The target was a pyridoxamine 5'-phosphate oxidase N-terminal domain-containing protein from Lactobacillaceae.

Target sequence: MPSVFVNNGGIILSDLKDVERIINSAKQIAVATLTEDGSAPDVRIVLGVFDAASNQVLFMTSPQAEKAAEIAAHSQAAFATPQFGDNDVLRVRKATVKPINVTPAQLDLYNQQYPQTAKYAAHSAFFALSFKQAELTIKDEASTVDIPA

Starting minibinder: SNDEEEAAVDLALQDIKVNLIAFEIILEIVLYGPYSKELKAEAKRLLKKVRKEMKKLKKMPKSQLAKIKKEFGKIEKKVNKLMKKVEEAEAAQ

Here is the predicted structure of the unmutated complex.
């Protein structure tokens, strides 16, 4: 077990490390948004990376993608990581998704995770998922992690 | 062991799926945004990488492949469809 650190937010650093590990090893996340008119859920798979500096999940898409218009209209989201075998998984029931102007550090983080898309990043729209709580399943044991602001 | 071989197959499938998602994003950019010959060539190279990884997966023991046969077939059909889209885009230039 890694060392446990107590911080001012009441969050154990090992819990945030678990969030980061699960998201970055999954790579794929299913992101649910609302349709542009708000009448229905919509869901798609994106490639995500956890930004530990902001405690957000970053992903990119074509600026012309339908999800860019949906996010502009409605910031409500949810997301989950898939099961591939016996891997750990994560689910966020309540998230906010917004377009962002990636910083150089965020761009480097994304491109290190996904070098296959690095040449296209300048032609892409980036988004951040913010969330206050994540549900983790680690070795079949469920838990809830609070995410500091 | 059988568990180690199964884990290796699962990781290889994960890598193929990640690259297919990346390729779909790239293709969408190329089709609906600024198009360049260099960006198109990179998209084809990524898709060829996916085909190469699928060929390596076919060399795994048949008992392990039986567990993933349906998923492998779906991926193979998707790769073929995406390659046709790239070839059609090239011909339209």
């Amino acid at each position: 077990m890694p060392s446990v650190f107590v911080n001012n937010g009441g969050i154990i650093l090992s819990d945030l490390k678990d969030v980061e590990r699960i998201i970055n090893s999954a790579k794929q996340i299913a992101v649910a948004t609302l349709t542009e008119d708000g009448s229905a859920p919509d869901v798609r798979i994106v490639l995500g990376v956890f930004d530990a500096a902001s405690n957000q999940v970053l992903f990119m898409t074509s600026p012309q993608a339908e999800k860019a218009a949906e996010i502009a209209a409605h910031s409500q989201a949810a997301f989950a990581t898939p099961q591939f075998g016996d891997n750990d998984v994560l689910r966020v029931r309540k998230a906010t998704v917004k377009p962002i102007n990636v910083t150089p550090a965020q761009l480097d983080l994304y491109n290190q995770q996904y070098p296959q898309t690095a040449k296209y990043a300048a032609h892409s729209a980036f988004f951040a998922l913010s969330f206050k709580q994540a549900e983790l399943t680690i070795k079949d044991e469920a838990s809830t992690v609070d995410i500091p602001a | 062991s059988n568990d180690e071989e199964e884990a290796a197959v699962d990781l290889a499938l994960q890598d193929i799926k990640v690259n297919l998602i990346a390729f779909e994003i790239i293709l969408e950019i190329v089709l609906y945004g600024p198009y360049s010959k260099e960006l198109k060539a990179e998209a084809k190279r990524l898709l060829k990488k996916v085909r190469k990884e699928m060929k390596k997966l076919k060399k795994m023991p048949k008992s392990q492949l039986a567990k993933i046969k349906k998923e492998f077939g779906k991926i193979e059909k998707k790769v073929n469809k995406l390659m046709k889209k790239v070839e059609e885009a090239e011909a339209a230039q």

Nothing was measured: all structures and effects on binding are computational predictions.

Trial 1 introduced A22Y into the starting binder and was computed to be strongly unfavorable. A22, on helix 1, had rested against target Q116, whereas the tyrosine variant could not be placed reliably on the target. The ring was probably too bulky for the space, and the starting design remained the incumbent.

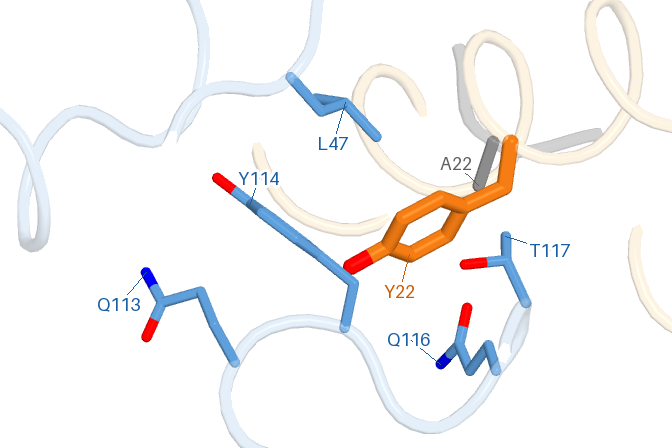
A22Y with target L47, Y114, Q116 and T117; the old side chain is gray, the new one orange and target residues blue. Here and below, any dashes link polar atoms that lie close in one sampled model; some don't hold up in repeat predictions, and the text doesn't count them.

Trial 2 combined K17N, I21T and I26F, ranked about level with the incumbent and was not kept. Binder residue 17 only grazed target Q28 in either form. T21 retained contact with target I45 and L47 and hydrogen-bonded to Q28, perhaps offsetting its smaller nonpolar surface. F26 added target Q116 to the existing contacts with T117 and Y120.

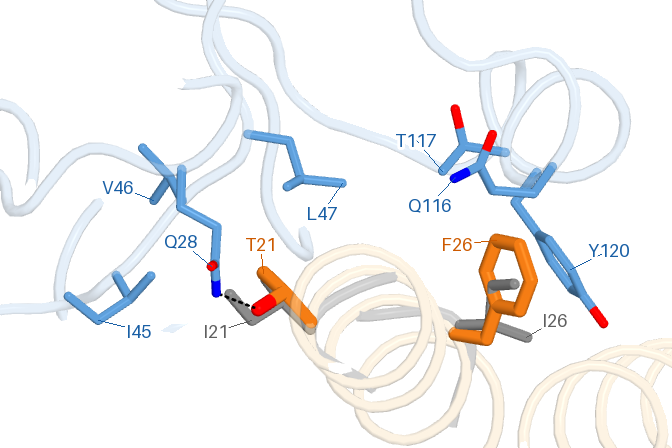
I21T and I26F with target Q28, I45, L47, Q116, T117 and Y120.

In trial 3, V86W on helix 3 was predicted to be helpful, and the variant became the incumbent. Neither side chain touched the target consistently, so direct contacts did not explain the gain. On helix 2, binder E42 gained a hydrogen bond to target Y120, while binder L39 lost its contacts with that tyrosine.

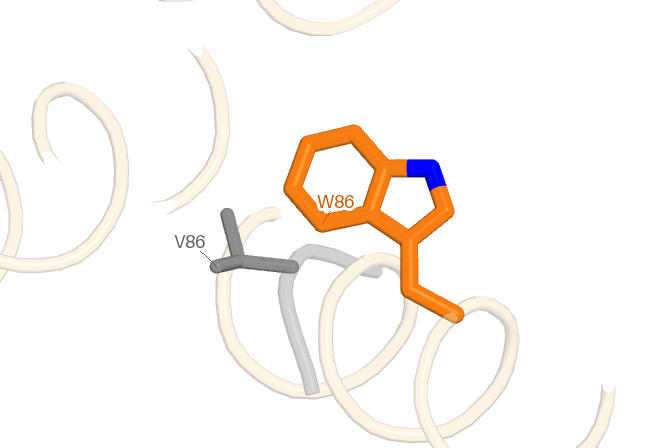
V86W, with the old binder overlaid on the new pose and no target residue near enough to draw.

Trial 4, with Q14H, I21W and Y32M, ranked far lower. Binder Q14 had hydrogen-bonded to the backbone of target S25 and A26; histidine kept only the A26 bond. W21 still lay against target I45 and L47, and M32 against target Q64, but binder E42 lost its hold on target K119 and Y120. The missing backbone bond may have mattered, although no mutation was isolated.

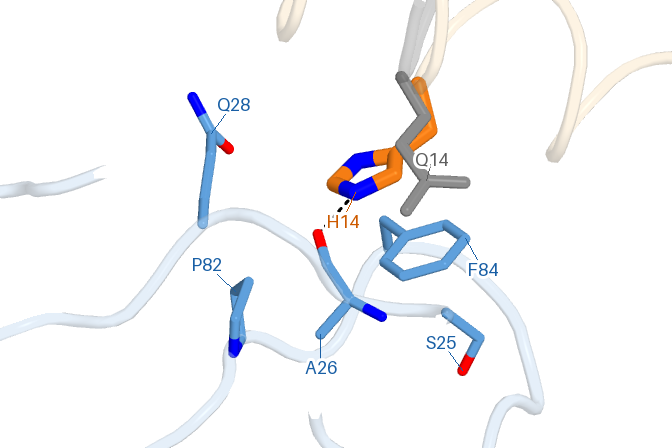
Q14H with target S25, A26, Q28 and F84.

The trial 5 variant, carrying D15Y, V18D and A22Y, was predicted to bind much more weakly and yielded no dependable complex. Binder D15 had been peripheral, but V18 had nestled against target K27, L47 and Y114, a largely nonpolar setting likely to disfavor a carboxylate. A22Y alone could have accounted for the result.

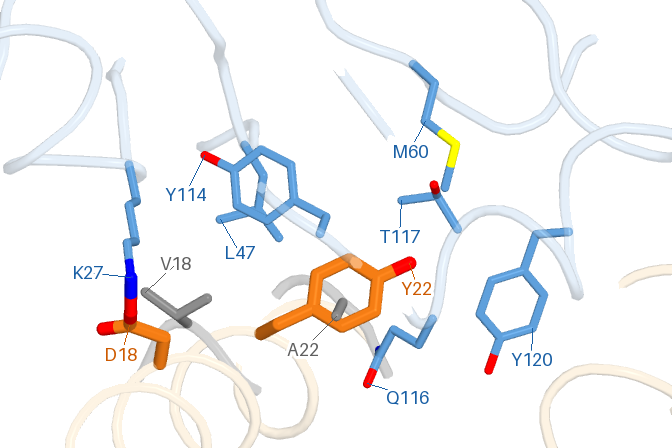
V18D and A22Y with target K27, L47, Y114 and Q116.

N19D, in trial 6, was predicted to be harmless but was not carried forward. Like asparagine, the similarly shaped aspartate hydrogen-bonded to target Q116, suggesting that an acceptor sufficed here, whether charged or neutral.

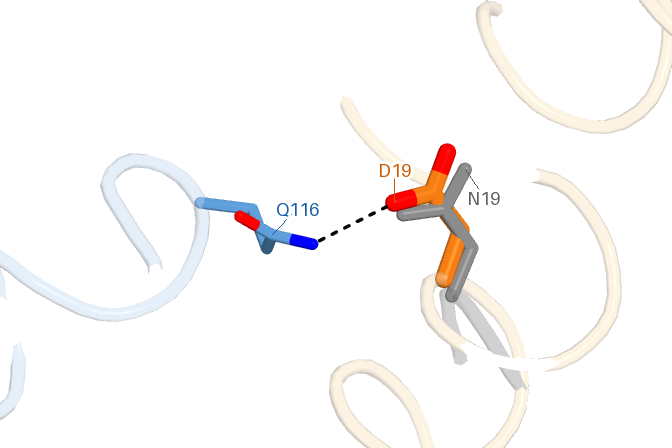
N19D beside target Q116.

Trial 7 made K78E, which was computed to be neutral and left the incumbent in place. Neither residue at this helix 3 position engaged the target steadily, which probably explained the tolerance of reversed charge.

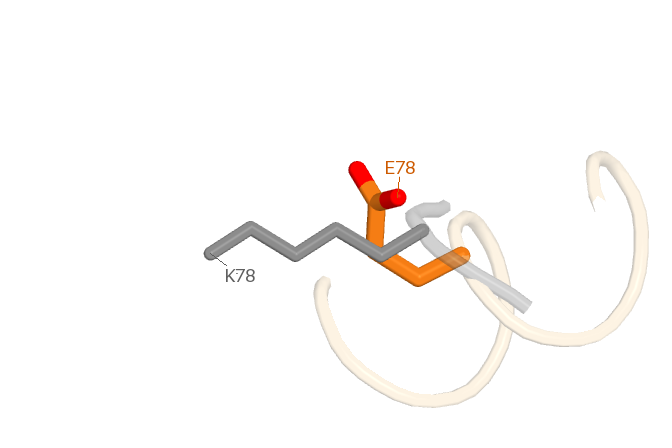
K78E, with no target residue within drawing range.

In trial 8, V18I was predicted to be very harmful. Isoleucine kept target K27 and L47 as neighbors but exchanged Y114 for Q28, and binder A22 lost contact with target Q116. One extra methylene group may have been enough to unseat a closely fitted helix.

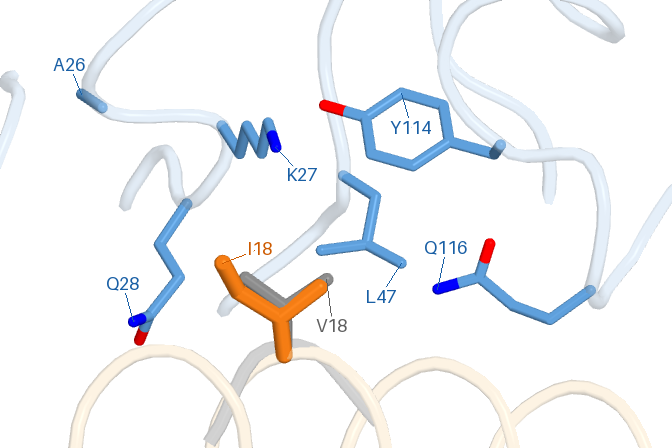
V18I among target K27, Q28, L47, Y114 and Q116.

I26L left the ranking essentially unchanged in trial 9 and was not adopted. Leucine stayed against target Y120 but lost T117. New contacts from binder I25 to target T61 and from binder I29 to target H123 may have compensated.

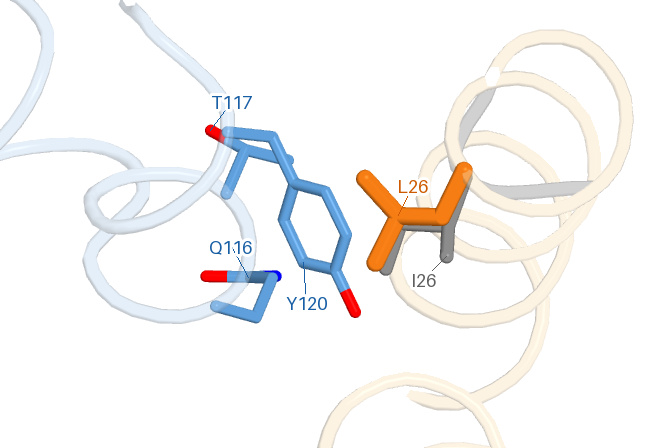
I26L with target Q116, T117 and Y120.

Trial 10 tested R45W on helix 2, which was computed to be neutral and was set aside. Arginine had placed a positive charge near target K119, and tryptophan made no lasting target contact. Any repulsion relieved was apparently minor.

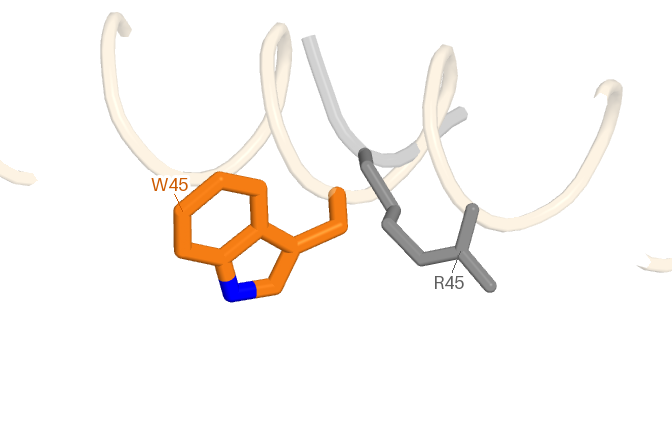
R45W, with the old binder overlaid on the new pose and no target residue close enough to show.

Together, Q14K, A22R and K49T were computed to be highly unfavorable in trial 11, and no reliable binding geometry emerged. Binder K49 had only brushed target Q116, so the other changes were likelier causes: one removed the amide that bonded to target S25 and A26, and the other put a long, charged side chain in alanine's place.

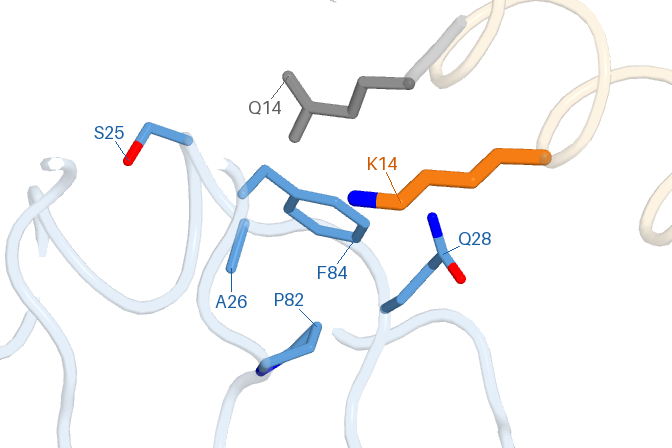
Q14K overlaid on the earlier design's pose, with target S25, A26, Q28 and F84.

With A22T, the trial 12 variant was predicted to bind more weakly. Threonine kept the contact with target Q116 and added a hydrogen bond to it, yet binder Q14 lost its packing against target F84, as did binder I29 against target Y120. Accommodating even a modest branched side chain apparently cost more than the new bond returned.

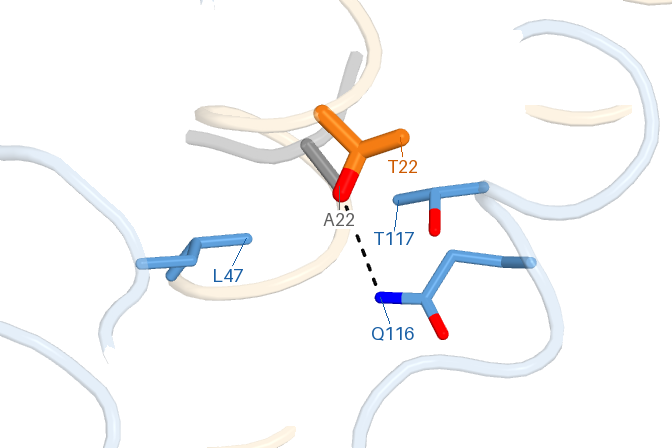
A22T with target L47, Q116 and T117.

Trial 13 brought together E28D, I29V and E42L and ranked much lower, with the binder's placement uncertain. In the incumbent, E28 and E42 formed salt bridges with target R44 and K119, respectively, and I29 touched target S62 and Y120. Shortening two side chains and removing a charge plausibly disrupted these contacts, but the effects could not be separated.

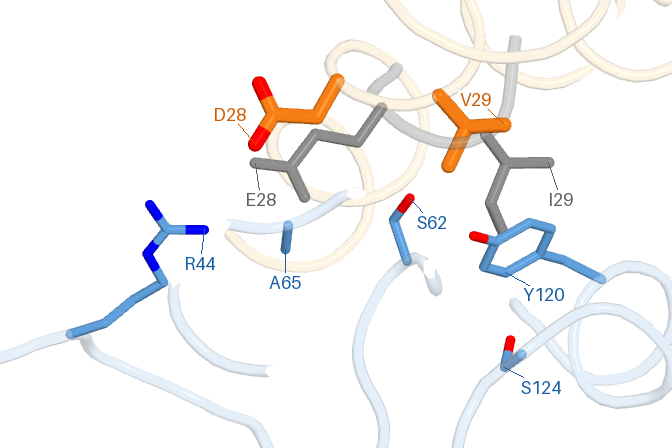
E28D and I29V with target R44, S62 and Y120.

In trial 14, I21K was predicted to be harmless, though it did not displace the incumbent. Lysine preserved the packing against target I45 and L47, lost that against V46 and hydrogen-bonded to the I45 backbone. Its aliphatic stem presumably stood in for isoleucine while its amine found a polar partner.

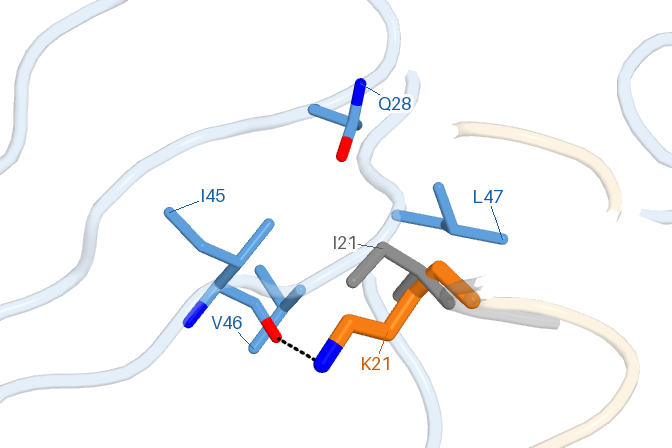
I21K with target Q28, I45, V46 and L47.

Q14L, alone in trial 15, was computed to be strongly unfavorable. Leucine still touched target F84 but could not hydrogen-bond to the backbone of S25 and A26, and binder V18 lost contact with target Y114. In line with the histidine and lysine variants, this suggested that glutamine's particular bonding geometry mattered more than nonpolar contact.

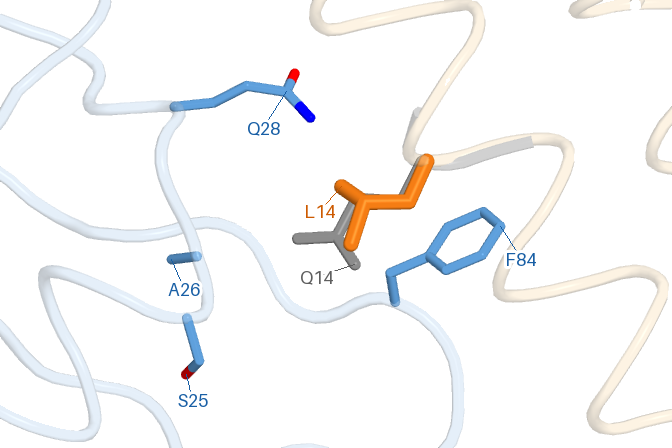
Q14L beside target S25, A26, Q28 and F84.

Trial 16 combined D10A, I25T and L31K and was predicted to be harmful. Binder residue 10 stayed marginal and residue 31 made no steady contact. I25 had lightly touched target M60 and S62, whereas T25 settled against target T61. Binder I29 and E42 each lost an interaction with target Y120, but the contacts pointed to no single cause.

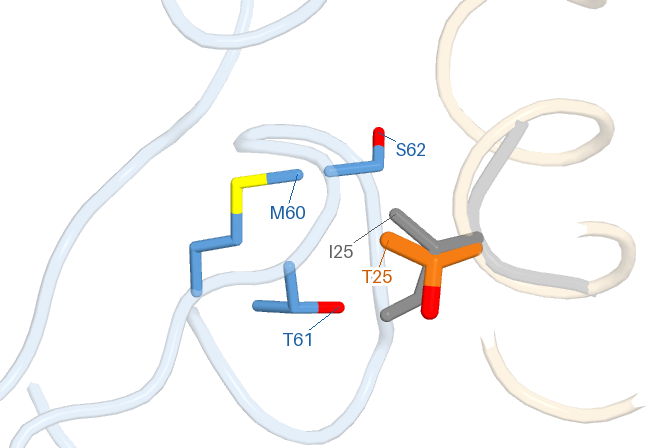
I25T with target M60, T61 and S62.

In trial 17, the variant bearing I26F, L82H and A91K was predicted to bind much more tightly and became the incumbent. F26 kept target Y120 as a partner and lost T117, while binder positions 82 and 91 had no persistent target contact before or after. Target Y120 gained packing from binder I25 and a hydrogen bond to the A22 backbone, and binder I29 reached target H123. Meanwhile, binder E42 lost its bonds to target K119 and Y120. Better enclosure of the tyrosine by helix 1 may have driven the gain, but I26F could not be credited alone, having also appeared in the neutral trial 2.

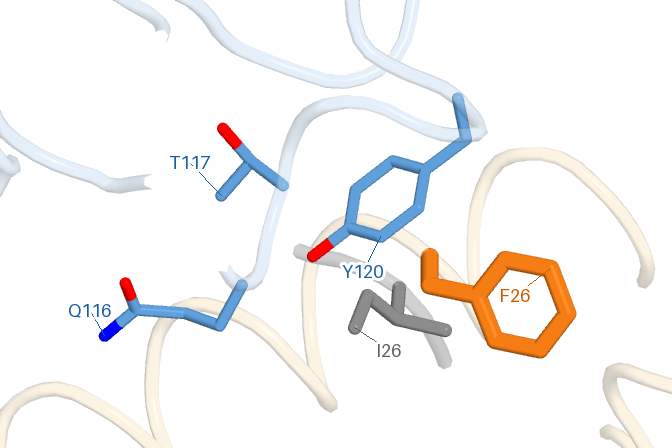
I26F with target Q116, T117 and Y120.

Trial 18 added I25K, E28Y and W86Y to this incumbent, ranked far lower and gave no trustworthy complex. Binder I25 had contacted target M60, T61 and Y120; E28 had bonded to target R44 and S62; and W86 by then lay against target K119, Y120 and H123. Burying a charge, losing a salt bridge and shrinking an aromatic surface could each have contributed.

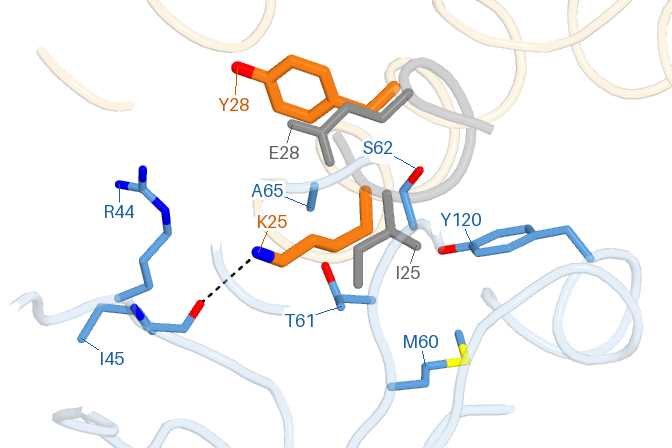
I25K and E28Y with target R44, M60, T61, S62 and Y120.

The best design was that of trial 17, carrying I26F, L82H, V86W and A91K. It ranked far higher than the start, and its interface was predicted with confidence.

Final sequence: SNDEEEAAVDLALQDIKVNLIAFEIFLEIVLYGPYSKELKAEAKRLLKKVRKEMKKLKKMPKSQLAKIKKEFGKIEKKVNKHMKKWEEAEKAQ

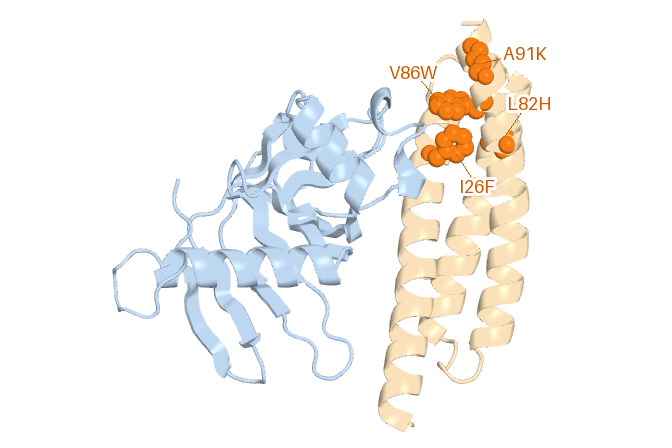
The final complex, with the target pale blue, the binder pale orange and side chains that differ from the start as orange spheres.

Overall, the predictions favored a closely fitted helix 1: glutamine at binder position 14 to bond with the backbone of target S25 and A26, valine at 18 against target K27, L47 and Y114, and a residue as small as alanine at 22. In the best model, binder I25, F26, M83 and W86 surrounded target Y120 with nonpolar and aromatic surface, and I29 met target H123. Acidic side chains paired with the target's basic ones, binder E24 and E28 with R44 and binder E87 with K119, although these pairs were not tested individually.

There was more freedom at binder position 19, which accepted asparagine or aspartate opposite target Q116, and at 21, which tolerated polar residues that kept their packing and found a hydrogen bond. The predictions argued against enlarging residues 18 or 22 and against replacing Q14. Less directly, through combined mutations only, they also disfavored polar residues at 25 and the loss of glutamate at 28.